Client: The target is the anti-sigma factor antagonist from Nonomuraea: MIVRPDGEGTVLLAGELDTLGARVLREHLESWFLRPSGRRLVLDASAVTFMDVAGLRVLVWAHERLGESGGELVLRRPAHPVLRLLDVCGPHGLVIDLD

The starting nanobody is: QVQLQESGGGLVQAGGSLRLSCAVSGIPASLLDTYWYRQAPGKQRELVAIILTRGTIAYADSAKGRFTISRDNTKNTVYLQMDNLKPEDTAVYYCNAFAGLAEYWGQGTQVTVSS

Predicted starting complex, target first:
Amino acid sequence: MIVRPDGEGTVLLAGELDTLGARVLREHLESWFLRPSGRRLVLDASAVTFMDVAGLRVLVWAHERLGESGGELVLRRPAHPVLRLLDVCGPHGLVIDLD
Amino acid sequence: QVQLQESGGGLVQAGGSLRLSCAVSGIPASLLDTYWYRQAPGKQRELVAIILTRGTIAYADSAKGRFTISRDNTKNTVYLQMDNLKPEDTAVYYCNAFAGLAEYWGQGTQVTVSS
């Protein structure tokens, strides 16, 4: 799992968002939340090749964390594996942006 | 032998409507995660709308409020209803679908919107 800042409040995700990938993402986002940051976080999920419920739980956690401070999490250009899991398990309030 | 066949394209005046069809053979359309893409000359292909097996629907900003994706399981077809068409909507429209890991593409249908 690769997690890379894009420098515009965007984080690029690549690879498998499984148990190990979810831990990598969570650690990165915990660090991101310690900084004085905007209220909007964009996760570009176009290079995610796999996602399971461990990945979904991290996305929901981040969504709820941002919601507590009046912020927003946006999943940008989610790849098919991400969309399929959200379809099966429900979106849980996550916002999808196809653009 | 899953196949996707687009139809319903053509020439239409700005402000008009078209309904595109993606006819599915070889598998029930209800088992497909289905995507409509479009590609204008000289531009990159872009995703327009999605309809997934459990009913997730989403649209690109350019389509919101004007386009509607739907699935008719009795006709084994996915539709893209396009209303209030603009010259900027001129493109070849493609149906793309996944059955699990297997990916399929149609041949495309031309939509031309004149002003």

Consultant: All structures and binding outcomes here are computed predictions, with no measurements behind them.

Client: Numbering sequentially along each chain, the first step puts valine in place of the binder's Ile50 and phenylalanine in place of Leu52. Both originals touch target Leu83, and Leu52 also meets target Asp87. What happens?

Consultant: The variant is a far poorer predicted binder, with no reliable pose to explain why. The starting design remains the current lead.

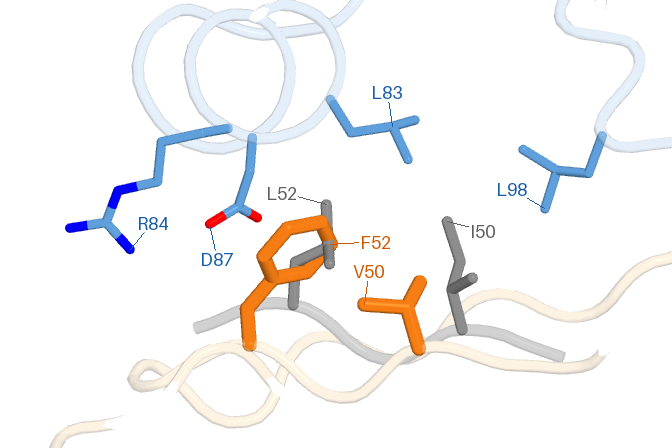
Phe52 and Val50 near target Leu83 and Asp87, with old side chains gray, new ones orange and target residues blue. Each close-up shows one of several predicted models, with close polar atoms joined by dashes; the discussion ignores those that don't recur across predictions.

Client: What about tyrosine in place of both Asp33 and Leu52, with serine in place of Ala58? Asp33 rests on target His80 near the like-charged Asp87; Ala58 touches target Leu98.

Consultant: It is far inferior by the score and is dropped. Its placement is uncertain, and no single replacement can be blamed.

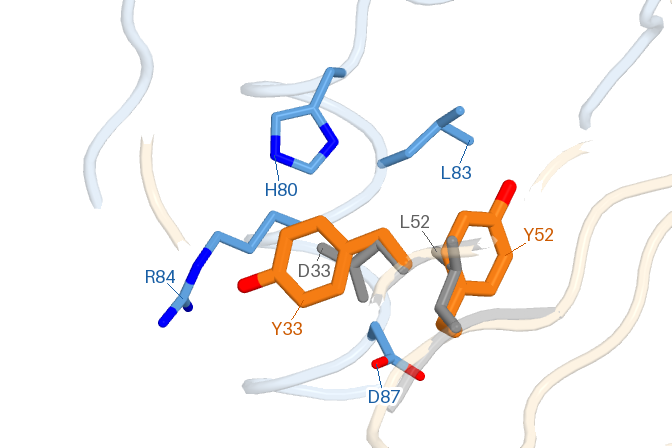
Tyr33 and Tyr52, overlaid on the earlier pose, near target His80, Leu83 and Asp87.

Client: And leucine in place of Arg54, tryptophan in place of Thr56 and tyrosine in place of Phe98? The first two hydrogen-bond to target Asp87, while Phe98 lies against target His80.

Consultant: The modelled interaction gets much weaker, with no dependable pose. Bulky tryptophan may disturb the CDR2 loop around Asp87, though that is conjecture.

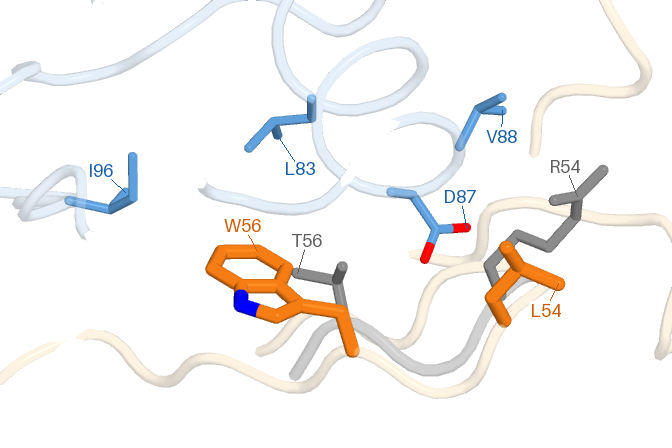
Trp56 and Leu54 near target Asp87 and Val88.

Client: How about valine in place of Ile50 and phenylalanine in place of Ala58, which touch target Leu83 and Leu98 respectively?

Consultant: That is a poorer predicted binder. Val50 still meets Leu83, and Phe58 reaches target Leu83, Ile96 and Leu98, so the packing doesn't explain it. Binder Glu46 now approaches target Asp99, possibly adding repulsion.

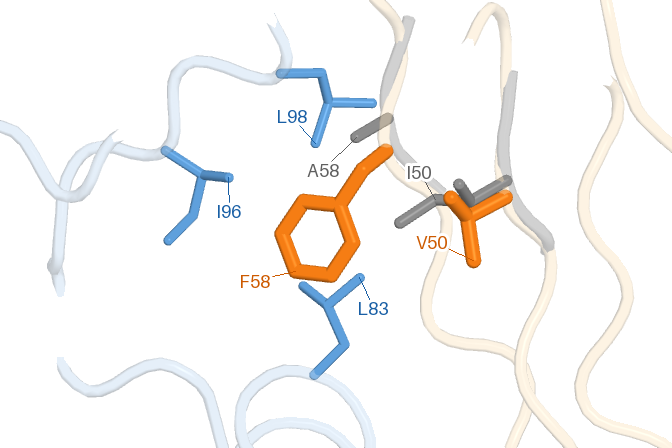
Phe58 and Val50 near target Leu83, Ile96 and Leu98.

Client: Next come glutamine in place of Asp33, proline in place of Thr53 and arginine in place of Phe98. Thr53 hydrogen-bonds to target Asp87 through backbone and side chain; the others touch target His80.

Consultant: Predicted binding falls sharply, and no trustworthy pose emerges. Proline has neither a backbone NH nor a hydroxyl, so it plausibly loosens the hold on Asp87.

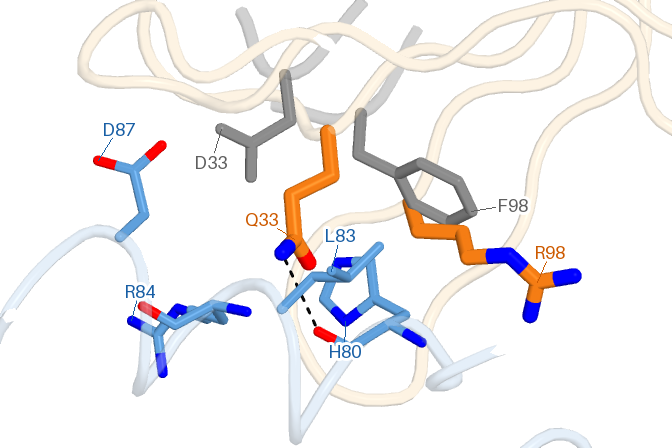
Gln33 and Arg98 near target His80, Arg84 and Asp87.

Client: What of threonine in place of Tyr35 and asparagine in place of Leu52? Both originals contact target Leu83, and Tyr35 hydrogen-bonds to target His80.

Consultant: By the score it is far inferior, so the starting design stays. The pose is unresolved; perhaps small polar side chains cover the hydrophobic Leu83 poorly.

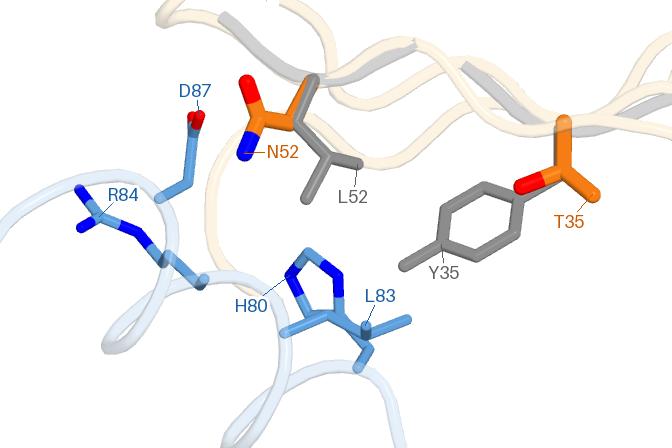
Asn52 and Thr35, overlaid on the earlier pose, near target His80 and Leu83.

Client: And tyrosine in place of Phe98, which touches target His80, with aspartate in place of Leu101, which has no lasting contact?

Consultant: The modelled interaction gets stronger, and this becomes the current lead. Tyr98 stays against His80, while Asp101 forms a salt bridge with target Arg84. That charge pairing may help, but its effect isn't separated from the new hydroxyl's.

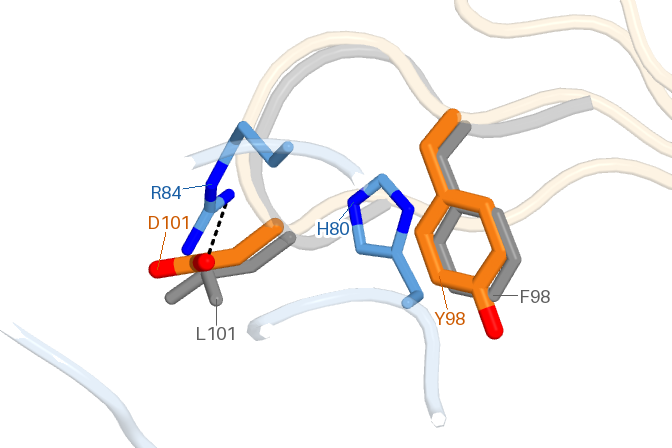
Tyr98 and Asp101 near target His80 and Arg84.

Client: From there, what about arginine in place of Tyr98, beside target His80, and aspartate in place of Glu103, which makes no stable contact?

Consultant: This is a much poorer predicted binder. Neither new residue engages the target. Binder Asp33 gains a salt bridge with target Arg84 but leaves His80, and binder Tyr35 comes off target Leu83. His80 seems to prefer an aromatic neighbour.

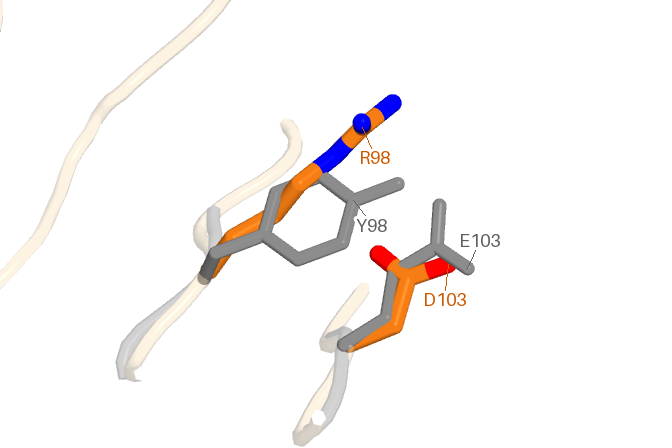
Arg98 and Asp103, with the old binder overlaid on the new pose.

Client: Consider tryptophan in place of Leu52, serine in place of Arg54 and phenylalanine in place of Tyr59. The first two contact target Asp87; Tyr59 only grazes target Leu98.

Consultant: It scores far below the current lead and cannot be placed reliably. Every aromatic at position 52 has accompanied a large loss, suggesting limited room, although none comes alone.

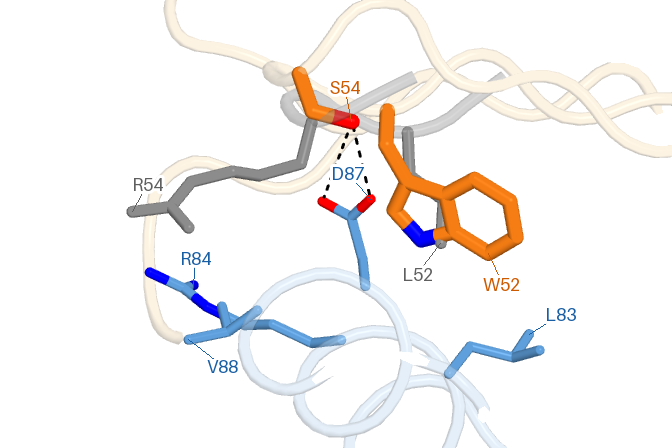
Trp52 and Ser54 near target Leu83, Asp87 and Val88.

Client: What about leucine in place of Tyr35, valine in place of Tyr59 and glutamate in place of Asp101? Tyr35 bonds to target His80, and Asp101 pairs with target Arg84.

Consultant: Predicted binding is about level, and the current lead is kept. Leu35 and Glu101 make no persistent contact, and Val59 brushes target Leu98. Apparently neither that hydrogen bond nor the salt bridge is indispensable.

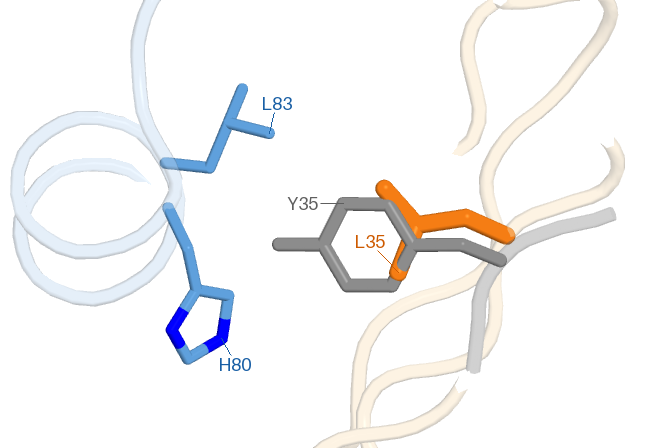
Leu35 near target His80 and Leu83.

Client: And glutamine in place of Asp33, arginine in place of Tyr98 and lysine in place of Asp101? The first two touch target His80, the third target Arg84.

Consultant: The modelled interaction gets far weaker, leaving no credible pose. Added positive charge near Arg84 and loss of the ring beside His80 are both plausible causes.

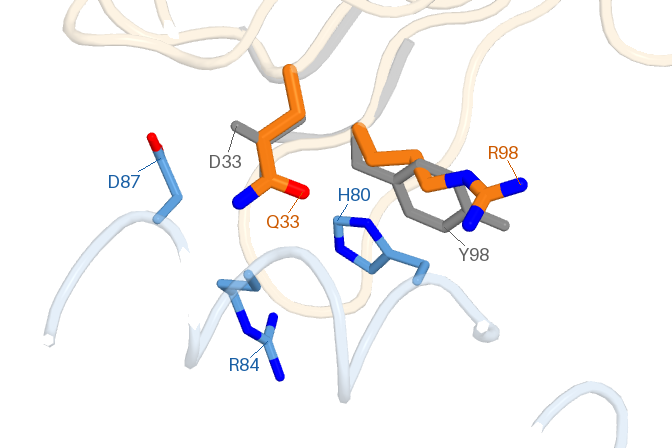
Gln33 and Arg98, overlaid on the earlier pose, near target His80 and Arg84.

Client: This step has leucine in place of Ile50, tryptophan in place of Tyr98 and glutamate in place of Gly100. The originals meet target Leu83, His80 and, through a backbone hydrogen bond, Arg84.

Consultant: It is comparable by the score and isn't carried forward. Leu50 touches target Leu83 and Leu98, Trp98 retains His80, and Glu100 skims His80 and Arg84. Position 98 appears to accept different aromatic rings.

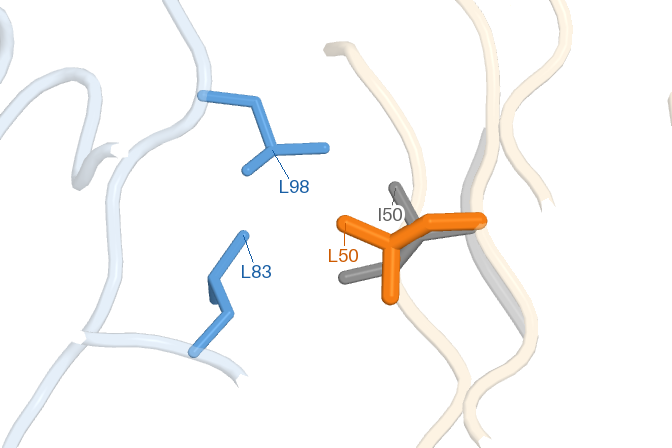
Leu50 near target Leu83 and Leu98.

Client: What about histidine in place of both Arg54 and Thr56, each hydrogen-bonded to target Asp87?

Consultant: The result is a far poorer predicted binder. Both histidines still bond to Asp87, and His54 touches target Val88. Position 56 loses its backbone bond, but the contacts hardly explain so large a drop.

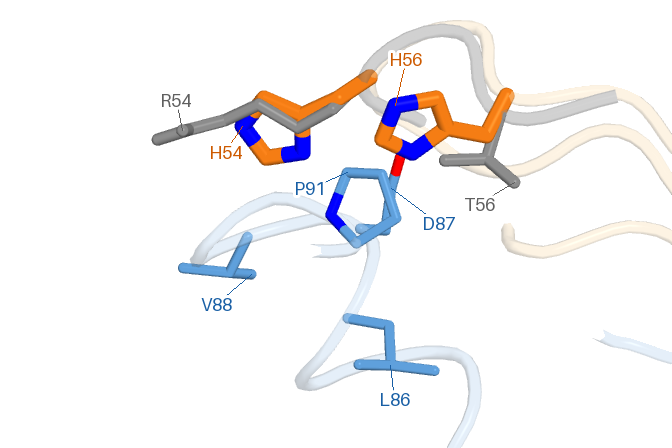
His54 and His56 near target Asp87 and Val88.

Client: Now valine in place of Ala29, and tyrosine in place of both Asp33 and Ala58? Ala29 has no regular contact, Asp33 sits by target His80 and Asp87, and Ala58 meets target Leu98.

Consultant: This is superior by the score and becomes the current lead. Tyr33 lies against target His80, Arg84 and Asp87, hydrogen-bonding to the last, and Tyr58 covers target Ile96 and Leu98. Val29 stays unengaged, and binder Thr56 lets go of Asp87. Relieved repulsion and broader packing probably contribute, in unknown shares.

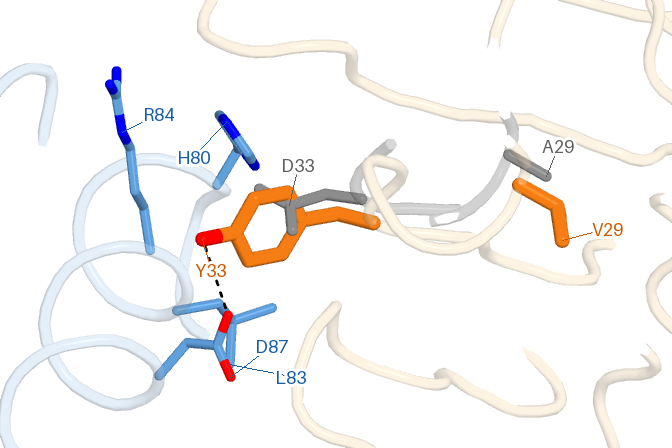
Tyr33 and Val29, with target His80, Arg84 and Asp87.

Client: What follows from aspartate in place of Tyr33, phenylalanine in place of Tyr98 and serine in place of Asp101? Together the outgoing residues contact target His80, Arg84 and Asp87.

Consultant: The modelled interaction gets much weaker. Asp33 and Phe98 touch His80, but Ser101 scarcely reaches Arg84, and binder Thr53 loses its backbone bond to Asp87. Renewed repulsion between Asp33 and Asp87 may contribute, despite hydrogen bonds regained by binder Thr56 and Gly100.

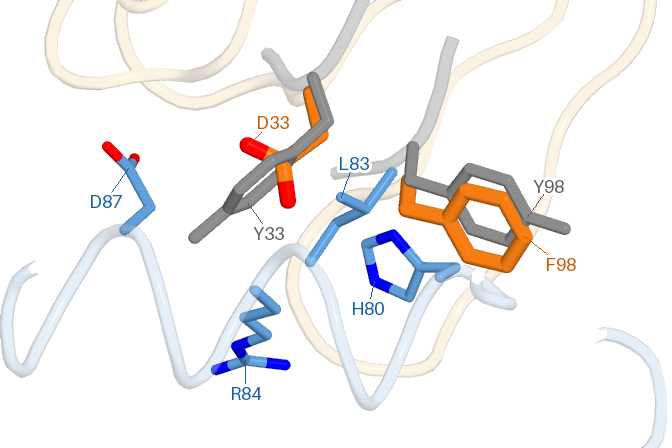
Asp33 and Phe98 near target His80, Arg84 and Asp87.

Client: And isoleucine in place of Leu52, lysine in place of Arg54 and phenylalanine in place of Tyr59? The first two contact target Asp87, Arg54 also bonds to target Val88's backbone, and Tyr59 grazes target Leu98.

Consultant: It is far inferior by the score. Ile52 and Lys54 still meet Asp87 and Phe59 remains marginal, but the Val88 bond and binder Thr53's backbone bond to Asp87 disappear. Even conservative replacements may distort this loop.

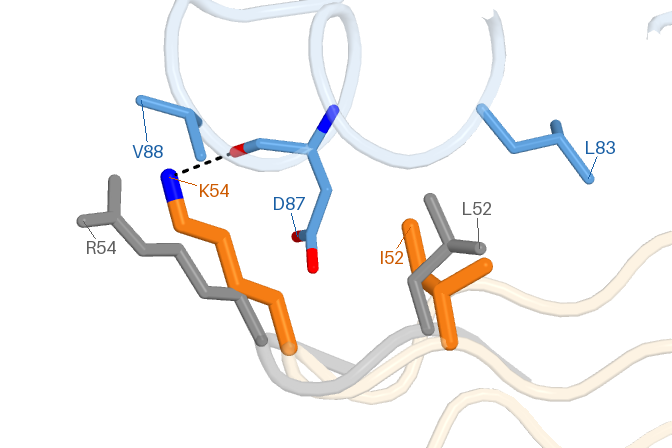
Lys54 and Ile52 near target Asp87 and Val88.

Client: How about threonine in place of Tyr35, asparagine in place of Leu52 and proline in place of Gly100? Tyr35 and the Gly100 backbone now both bond to target His80; Leu52 touches target Asp87.

Consultant: Predicted binding drops steeply. The binder shifts: Asn52 keeps Asp87, but Thr35 and Pro100 disengage, and binder Tyr33 and Arg54 each lose a hydrogen bond to Asp87. The disturbance seems to spread beyond the replaced positions.

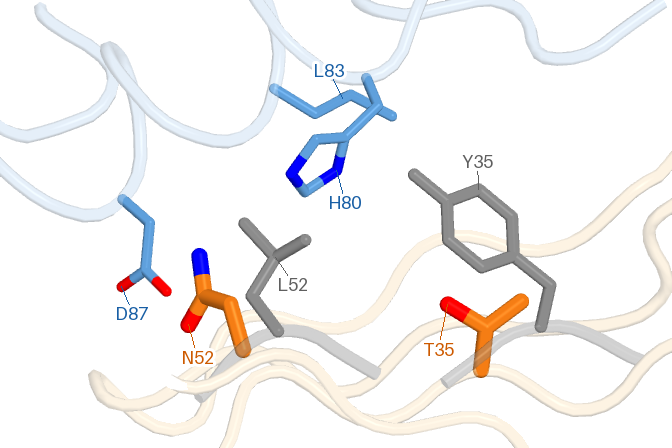
Asn52 and Thr35 near target His80, Leu83 and Asp87.

Client: What about leucine in place of Tyr35, serine in place of Arg54 and phenylalanine in place of Tyr58? On the target, they respectively contact His80 and Leu83, Asp87 and Val88, and Ile96 and Leu98.

Consultant: That is a better predicted binder, and all three are kept. Phe58 holds Ile96 and Leu98, while Leu35 and Ser54 make only glancing contact. Binder Tyr33 switches its hydrogen bond from Asp87 to His80 and reaches Leu83, and binder Thr53 settles against Asp87. Smaller neighbours may allow this rearrangement, though no replacement is isolated.

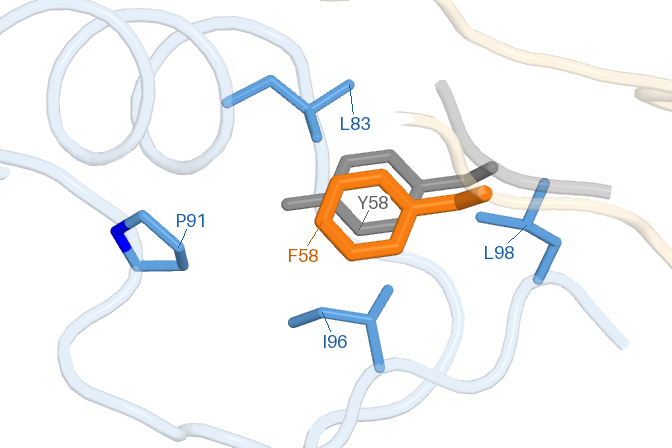
Phe58 near target Ile96 and Leu98.

Client: Which design is best overall?

Consultant: That one, which is far superior to the start by the score and has a confidently modelled interface. It carries Val29, Tyr33, Leu35, Ser54, Phe58, Tyr98 and Asp101: QVQLQESGGGLVQAGGSLRLSCAVSGIPVSLLYTLWYRQAPGKQRELVAIILTSGTIFYADSAKGRFTISRDNTKNTVYLQMDNLKPEDTAVYYCNAYAGDAEYWGQGTQVTVSS

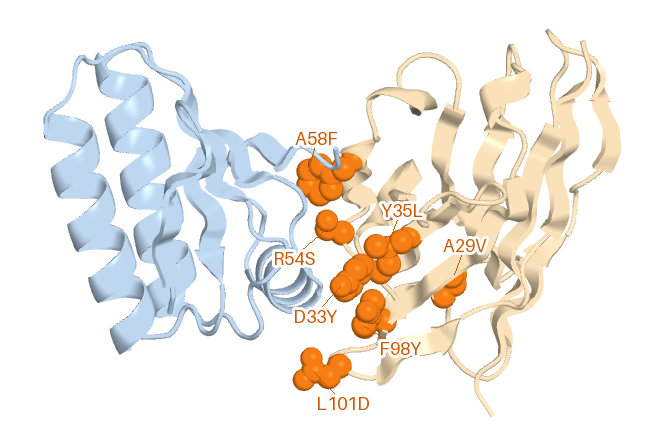
The final complex, with the target pale blue, the binder pale orange and side chains that differ from the start as orange spheres.

Client: So what does this target want from a binder?

Consultant: Along the target's helix, the predictions favor tyrosine at binder position 33, spanning His80, Leu83 and Asp87, and an aromatic ring at 98 against His80. Binder Gly100 and Asp101 add hydrogen bonds to His80, and Asp101 pairs with target Arg84, though both positions show some tolerance. Target Asp87 is best served by binder Leu52 alongside Thr53, which bonds through backbone and hydroxyl.

The target's hydrophobic Leu83, Ile96 and Leu98 suit the binder's Leu47, Ile50 and Phe58, although the ring at 58 accompanies gains only in some combinations. Binder Asp61 holds target Asp99 through a backbone bond despite their like charges, and is never varied.

The predictions argue against an acid at binder position 33, arginine at 98, proline at 53, bulky rings at 56 and replacing Leu52. Because those changes always come with others, each warning is an inference.